The target is a META domain-containing protein from Moraxella: MKSACYILMMGVLLTGCTITSPQASINPPVMMTASDWLGGWQIQTPSLTGRDGMPLRLSVGRSIALINGCNHVWADYHAEGGRLVVHDVYSTRMACQPNLMQADSLVVALLKSGLSMQYQEGAWTLTAMLANRPYTFVRLPPTK

The starting design is a 69-residue minibinder: DDYDKYIIIKLKVKDKNGNEYSLPVLIPKDDPKNPEVLVAVNGDPVDADAEITPDGRLRVYIDGDLVYD

A model of the two together, with the target as the first chain:
Amino acid sequence: MKSACYILMMGVLLTGCTITSPQASINPPVMMTASDWLGGWQIQTPSLTGRDGMPLRLSVGRSIALINGCNHVWADYHAEGGRLVVHDVYSTRMACQPNLMQADSLVVALLKSGLSMQYQEGAWTLTAMLANRPYTFVRLPPTK
Amino acid sequence: DDYDKYIIIKLKVKDKNGNEYSLPVLIPKDDPKNPEVLVAVNGDPVDADAEITPDGRLRVYIDGDLVYD
Repeated sequence: MKSACYILMMGVLLTGCTITSPQASINPPVMMTASDWLGGWQIQTPSLTGRDGMPLRLSVGRSIALINGCNHVWADYHAEGGRLVVHDVYSTRMACQPNLMQADSLVVALLKSGLSMQYQEGAWTLTAMLANRPYTFVRLPPTK
Repeated sequence: DDYDKYIIIKLKVKDKNGNEYSLPVLIPKDDPKNPEVLVAVNGDPVDADAEITPDGRLRVYIDGDLVYD
């Protein structure tokens, strides 16, 4: 019996708990490594369009960078417990057409909210919550 | 990846009043005379500028005052 059964003491029916099954073993959390979050990411819906009609993307490396935005946006982060916790966000201060500036502002707010890693159907996604709305980023294929 | 096109320099500077700033500076490799300086979005708004001198040194200004040479 794994330690989790001790926590379920209210379940006097531990004989039915049982046995650990693989289900009593809630599958252990998938261990996250840096390769799980490094790389390119894009908001799944709606797709955001950046400069010159190019897709708006995040590049996650040693820092997080906005790609194809109105401004260069750069953020420090660390990974902790399945989240990318953003510390500071920096930007240039260029003016662009309003839809580009609005897209930059949305991404900055999403970064400030923090990004949670979720494992779904064999792939990682990043999710941010802003004003009680989830925003999901999907992984882009690696570029060479 | 896409930032392979830049040299990135993270500066910590103080103005004459003792306020500290962290300023990432991006120097485009294909246009190194035109650095771009980034400022914190949650900090006090400041005008930050950078230039590369003719002899190749980076200068950074906050509100017109030189803070890095």

The site is a stretch of target strands and loops that includes His72, Trp74, Asp76 and Val89 to Arg93. The binder's third strand and the following loop run alongside it, with Val39 and Val41 hydrogen bonding backbone to backbone with target Ser91 and Val89.

All structures and effects here come from computation, so they are plausible but untested predictions. Each design is compared with the reference, the best design so far. Substitutions are always in the binder.

## Y3W and V41I

Binder Tyr3 rests against target Ala65 and Trp74, and Val41 against target Val89, Tyr90 and Ser91. Do Y3W and V41I weaken or strengthen binding?

Prediction: They weaken it. The model cannot place this binder reliably. Both substitutions add bulk, but without dependable contacts the cause stays open. The starting design remains the reference.

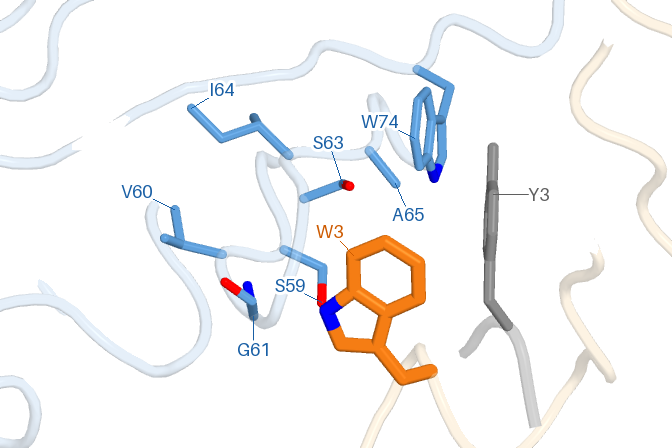
Y3W near target Ser59, Ala65 and Trp74, with the old side chain gray, the new one orange and target residues blue. Each close-up shows one of several predicted models, with close polar atoms joined by dashes; a bond that most other predictions lack is treated as absent in the text.

## Y6L and L38S

Binder Tyr6 grazes target His72, while Leu38 nestles among target His72, Trp74, Tyr90, Ser91 and Thr92. What are Y6L and L38S likely to do to binding?

Prediction: Likely diminish it greatly. No convincing binding arrangement emerges. Small, polar serine probably leaves the aromatic pocket underfilled, although Y6L may contribute.

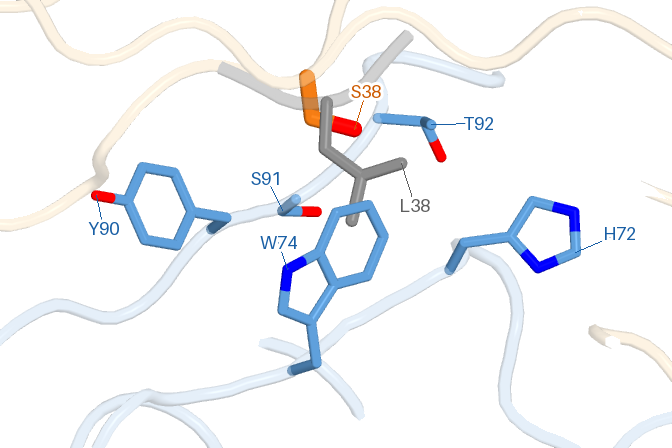
L38S among target His72, Trp74, Tyr90 and Thr92.

## L38Y and A40N

Beside Leu38's pocket, binder Ala40 touches target Tyr90. Do L38Y and A40N compromise binding?

Prediction: Yes, severely, and the binder's position is again uncertain. Tyrosine may be too large for the pocket, or asparagine too polar against the Tyr90 ring.

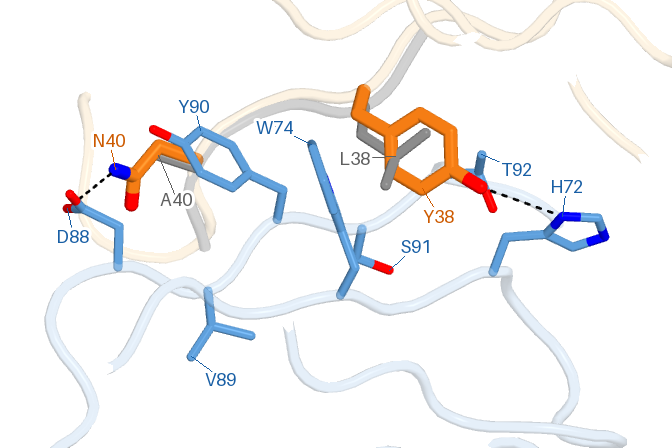
L38Y and A40N near target His72, Trp74, Asp88 and Tyr90.

## Y3D and E36H

Binder Tyr3 lies against target Ala65 and Trp74, and Glu36 hydrogen bonds to target His72. Do Y3D and E36H make the binder stick better?

Prediction: Yes, binding improves. Asp3 hydrogen bonds to target Ser59, while His36 keeps the bond to His72 and also leans against it. Either the new polar contact or the added ring contact could explain the gain. This design becomes the reference.

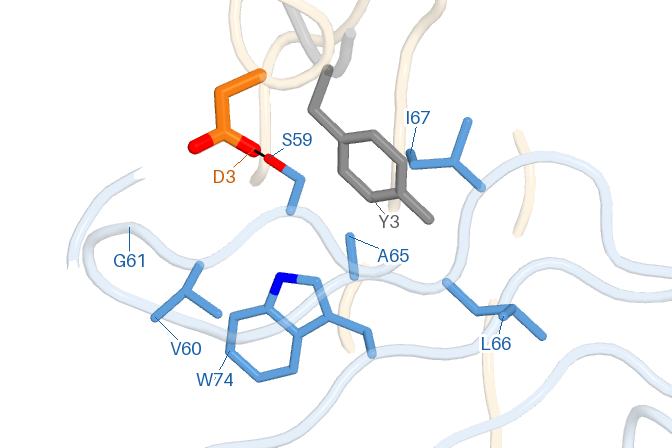
Y3D near target Ser59, Ala65 and Trp74.

## D2P and V41M

Binder Asp2 forms a salt bridge with target Arg57 and touches Ile67. Val41 contacts target Val89 and Tyr90. Do D2P and V41M weaken or strengthen binding?

Prediction: Neither; it holds about steady. Pro2 sits against target Ala65 and Ile67, without the salt bridge. Met41 keeps the backbone pairing, touches target Ser91 and gains a hydrogen bond from its backbone to target Lys112. Binder Asp3 loses its bond to Ser59. Gains and losses may cancel, and the reference stays.

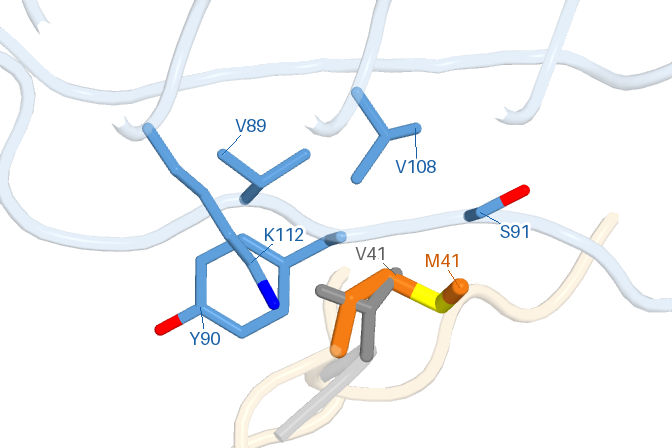
V41M beside target Val89, Tyr90, Ser91 and Lys112.

## D3S and K10R

Binder Asp3 hydrogen bonds to target Ser59. Lys10 lies against target Trp74 and forms a salt bridge with Asp76. What are D3S and K10R likely to do to binding?

Prediction: Likely very little. Ser3 only brushes Trp74, while Arg10 keeps the salt bridge and hydrogen bonds to target Ser63. Binder Leu26 meets Trp74 as Pro24 leaves it. Preserving the positive charge near Asp76 probably helps maintain the balance. Neither substitution is kept.

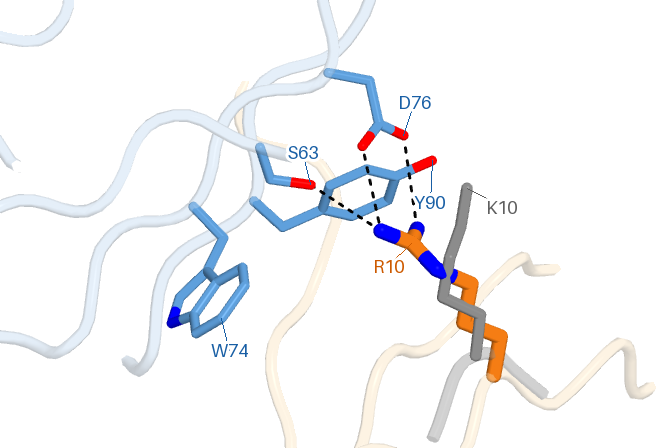
K10R near target Ser63, Trp74 and Asp76.

## P24L and L38E

Binder Pro24 touches target Trp74 and Tyr90, both of which also line Leu38's pocket. Do P24L and L38E compromise binding?

Prediction: Yes, binding suffers, and no reliable complex is found. Burying glutamate's charge among aromatic rings is probably costly, though Leu24's share is unknown.

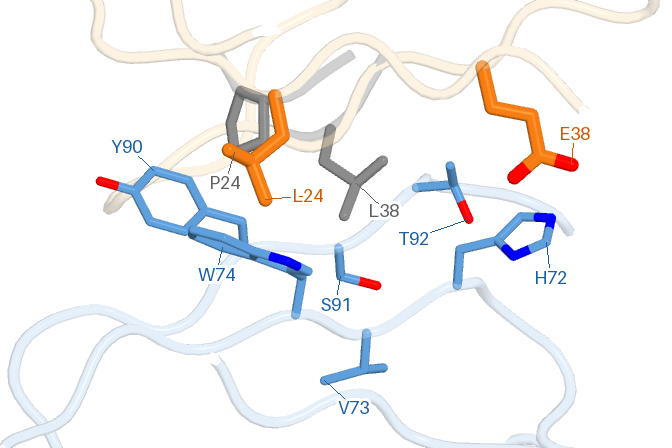
L38E and P24L, laid onto the earlier design's pose, near target His72, Trp74 and Tyr90.

## P24Q and L38N

Binder Pro24 and Leu38 both present nonpolar surfaces to target Trp74 and Tyr90. Do P24Q and L38N make the binder stick better?

Prediction: No, binding is much worse, with no trustworthy placement. Asparagine approaches leucine in size but is polar, suggesting that size alone does not satisfy the pocket. Gln24 could add to the loss.

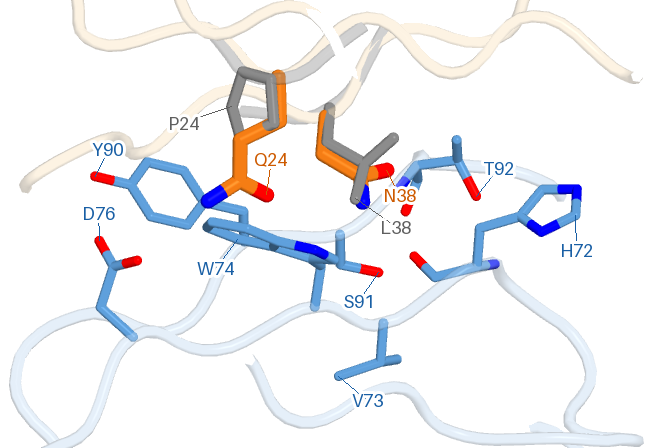
L38N and P24Q, laid onto the earlier design's pose, near target Trp74, Asp76 and Tyr90.

## Y6S and V41E

In the reference, binder Tyr6 rests against target His72, and Val41 against target Val89 and Tyr90. Do Y6S and V41E weaken or strengthen binding?

Prediction: They weaken it. Ser6 makes no lasting target contact. Glu41 keeps the backbone pairing, reaches target Val108 and hydrogen bonds to Ser91, but leaves Tyr90. Binder Asp3 and His36 lose their hydrogen bonds to Ser59 and His72. The new contacts apparently cannot make up for these losses.

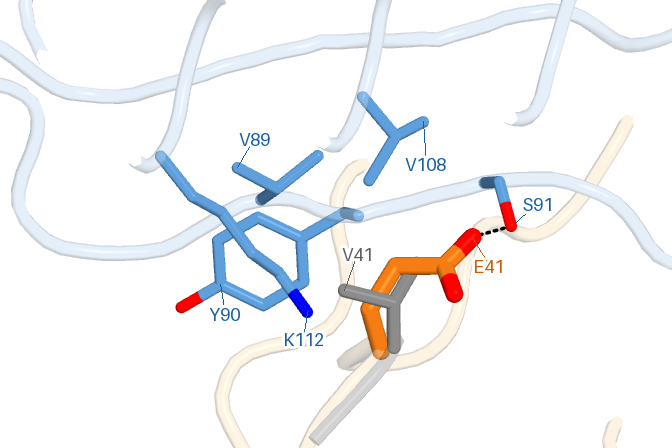
V41E near target Val89, Tyr90, Ser91 and Val108.

## D2P and P24K

Binder Asp2 pairs with target Arg57 and touches Ile67, while Pro24 contacts target Trp74 and Tyr90. What are D2P and P24K likely to do to binding?

Prediction: Likely enhance it greatly. Lys24 forms a salt bridge with target Asp76 while staying against Tyr90. Pro2 settles on target Ser59, Ala65 and Trp74. Binder Asp1 and Asp3 now engage target Arg62, although the Ser59 and His72 hydrogen bonds and Lys10's contact with Trp74 disappear.

D2P brought no net gain alongside V41M, which points toward Lys24, but neither substitution is tested alone. This design becomes the reference.

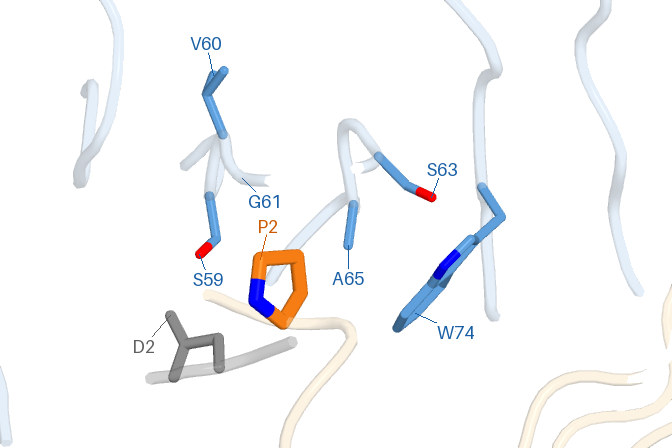
D2P near target Ser59, Ala65 and Trp74, with the old binder laid onto the new pose.

## K10R and L38N

Binder Lys10 now only skims target Asp76, Asp88 and Tyr90. Leu38 fills its pocket and also reaches target Val73. Do K10R and L38N compromise binding?

Prediction: Yes, severely; the model finds no dependable fit. K10R was tolerated in an earlier pairing, so the polar Asn38 is the likelier cause.

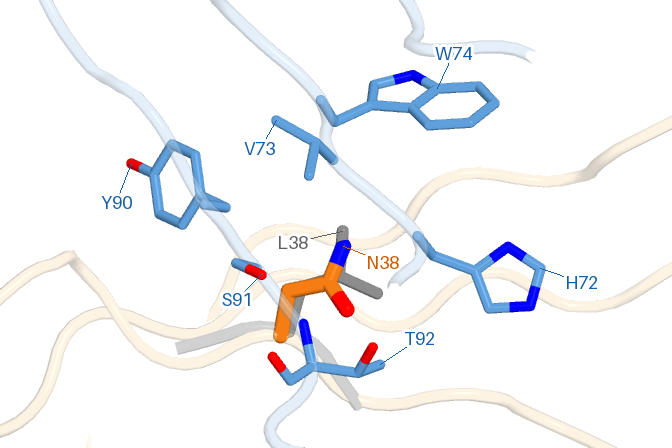
L38N, laid onto the earlier design's pose, among target His72, Val73, Trp74 and Tyr90.

## K24E and V46H

Binder Lys24 pairs with target Asp76 and touches Tyr90. The backbone of Val46 hydrogen bonds to target Arg93. Do K24E and V46H make the binder stick better?

Prediction: No, binding is far worse. His46 keeps the backbone bond, and Glu24 still touches Tyr90, but its negative charge now sits near Asp76. Binder His36 regains its bond to target His72, while Asp3 loses one to Trp74 and Leu38 leaves Val73. Turning attraction into repulsion at Asp76 is the most plausible explanation.

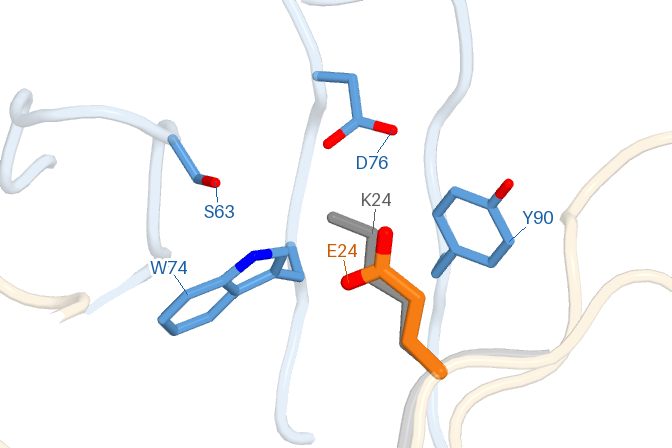
K24E near target Trp74, Asp76 and Tyr90.

## D3H and V37Q

Binder Asp3 lies against target Arg62 and hydrogen bonds to Ser63 and Trp74. Val37 has only glancing contact with target Ser91 and Thr92. Do D3H and V37Q weaken or strengthen binding?

Prediction: They weaken it sharply, leaving the binder without a credible position. Histidine may disrupt Asp3's hydrogen bonds, or glutamine may unsettle the third strand. The contacts cannot distinguish these possibilities.

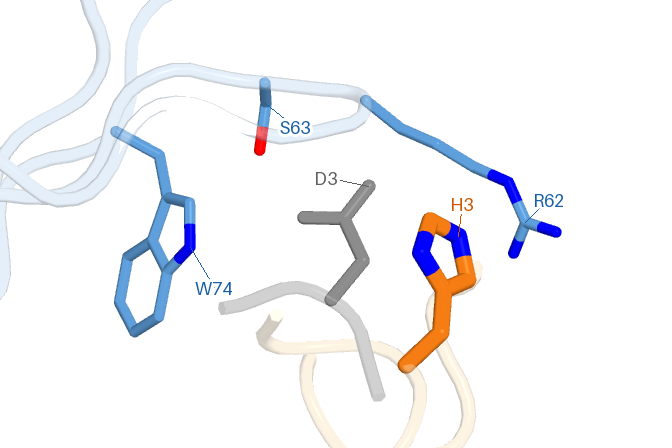
D3H near target Arg62, Ser63 and Trp74.

## P2L and D3F

Binder Pro2 rests on target Ser59, Ala65 and Trp74, next to Asp3's hydrogen bonds with Ser63 and Trp74. What are P2L and D3F likely to do to binding?

Prediction: Likely almost nothing. Leu2 makes only faint contact, but Phe3 spreads across target Ser59, Gly61 to Ala65, and Trp74. Binder Asp1 loses Gly61 and Arg62, and Leu38 loses Val73. Broad ring contact seems to compensate, so position 3 need not be acidic. The reference stays.

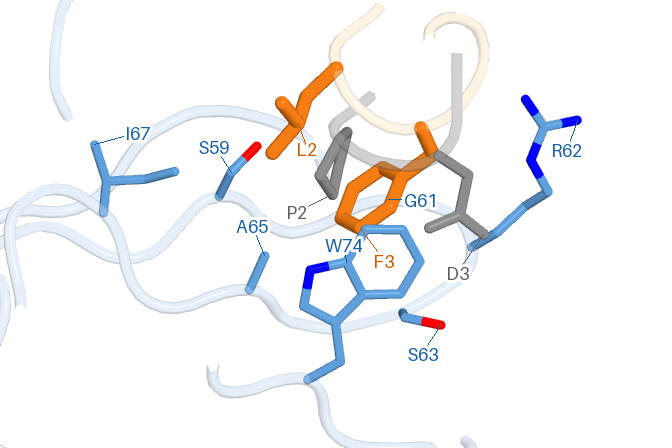
D3F and P2L near target Ser59, Arg62, Ala65 and Trp74.

## V39F and A40L

Binder Val39 pairs through its backbone with target Ser91, and Ala40 touches target Tyr90. Do V39F and A40L compromise binding?

Prediction: Yes, binding declines. Phe39 keeps the pairing and meets target Arg93, and Leu40 reaches Asp88 as well as Tyr90. However, binder Leu38 loses target Val73, and binder Pro45 loses Arg93. The extra bulk may shift the strand out of its best fit.

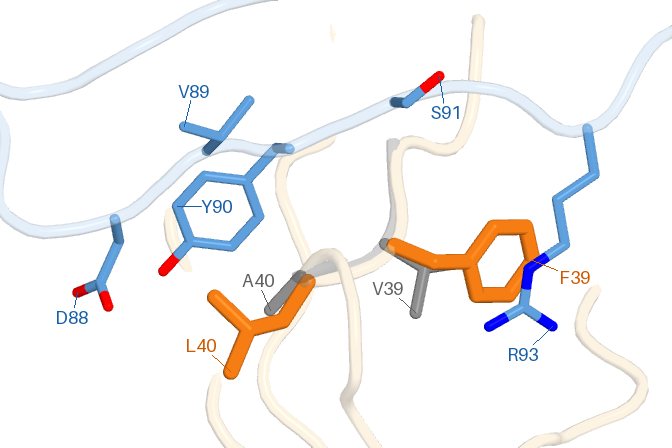
V39F and A40L near target Asp88, Tyr90, Ser91 and Arg93.

## H36F and D44P

Binder His36 leans against target His72, no longer hydrogen bonding to it. Asp44, in a loop, has no persistent target contact. Do H36F and D44P make the binder stick better?

Prediction: Yes, binding improves. Phe36 also rests against His72, and Pro44 remains out of steady contact, so the contacts do not explain the gain. A less polar ring may suit His72, or proline may stiffen the loop. This design becomes the reference.

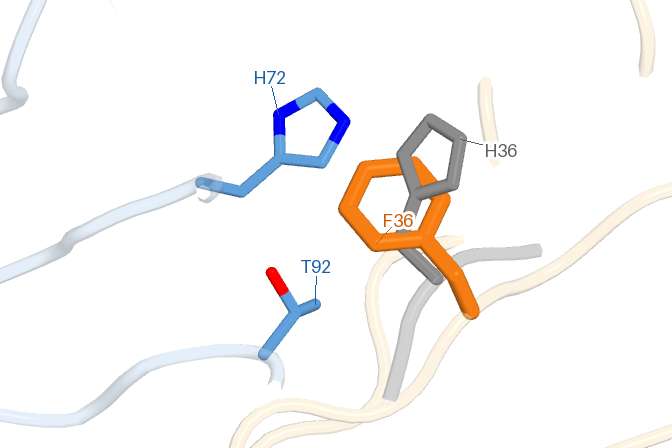
H36F beside target His72 and Thr92.

## What this target wants

The best design carries D2P, Y3D, P24K, E36F and D44P: DPDDKYIIIKLKVKDKNGNEYSLKVLIPKDDPKNPFVLVAVNGPPVDADAEITPDGRLRVYIDGDLVYD

It is predicted to bind far better than the starting design, and its interface is modelled with confidence.

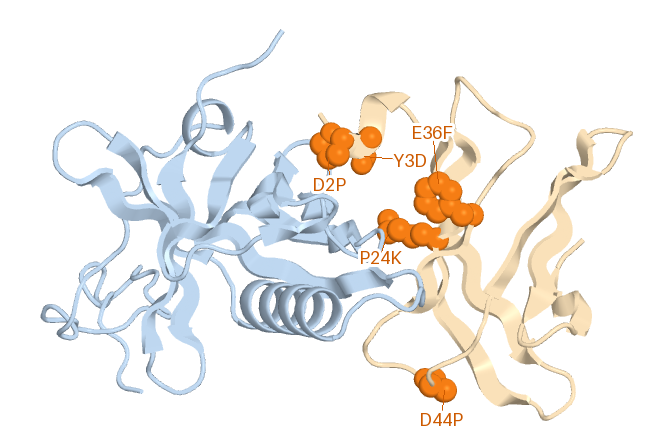
The whole final complex, with the target pale blue, the binder pale orange and side chains that differ from the start as orange spheres.

The predictions favor leucine at binder position 38, among target His72, Trp74 and Tyr90. Every design replacing it fares worse, though each also carries another substitution. Around it, they favor compact nonpolar residues at 39 to 41, preserving the backbone pairing with target Ser91 and Val89; methionine also appears tolerable at 41.

They favor lysine at binder position 24, joining Lys10 at target Asp76, and a ring at 36 against target His72. The best design also has Pro2 against target Trp74 and acidic residues near target Arg62, although phenylalanine can serve at position 3. At the edges, binder Asn42 hydrogen bonds to target Lys112, and binder Asp47 pairs with target Arg93.

The predictions argue against polar, charged or oversized side chains at 38, negative charge facing target Asp76, and enlarging positions 39 and 40 together.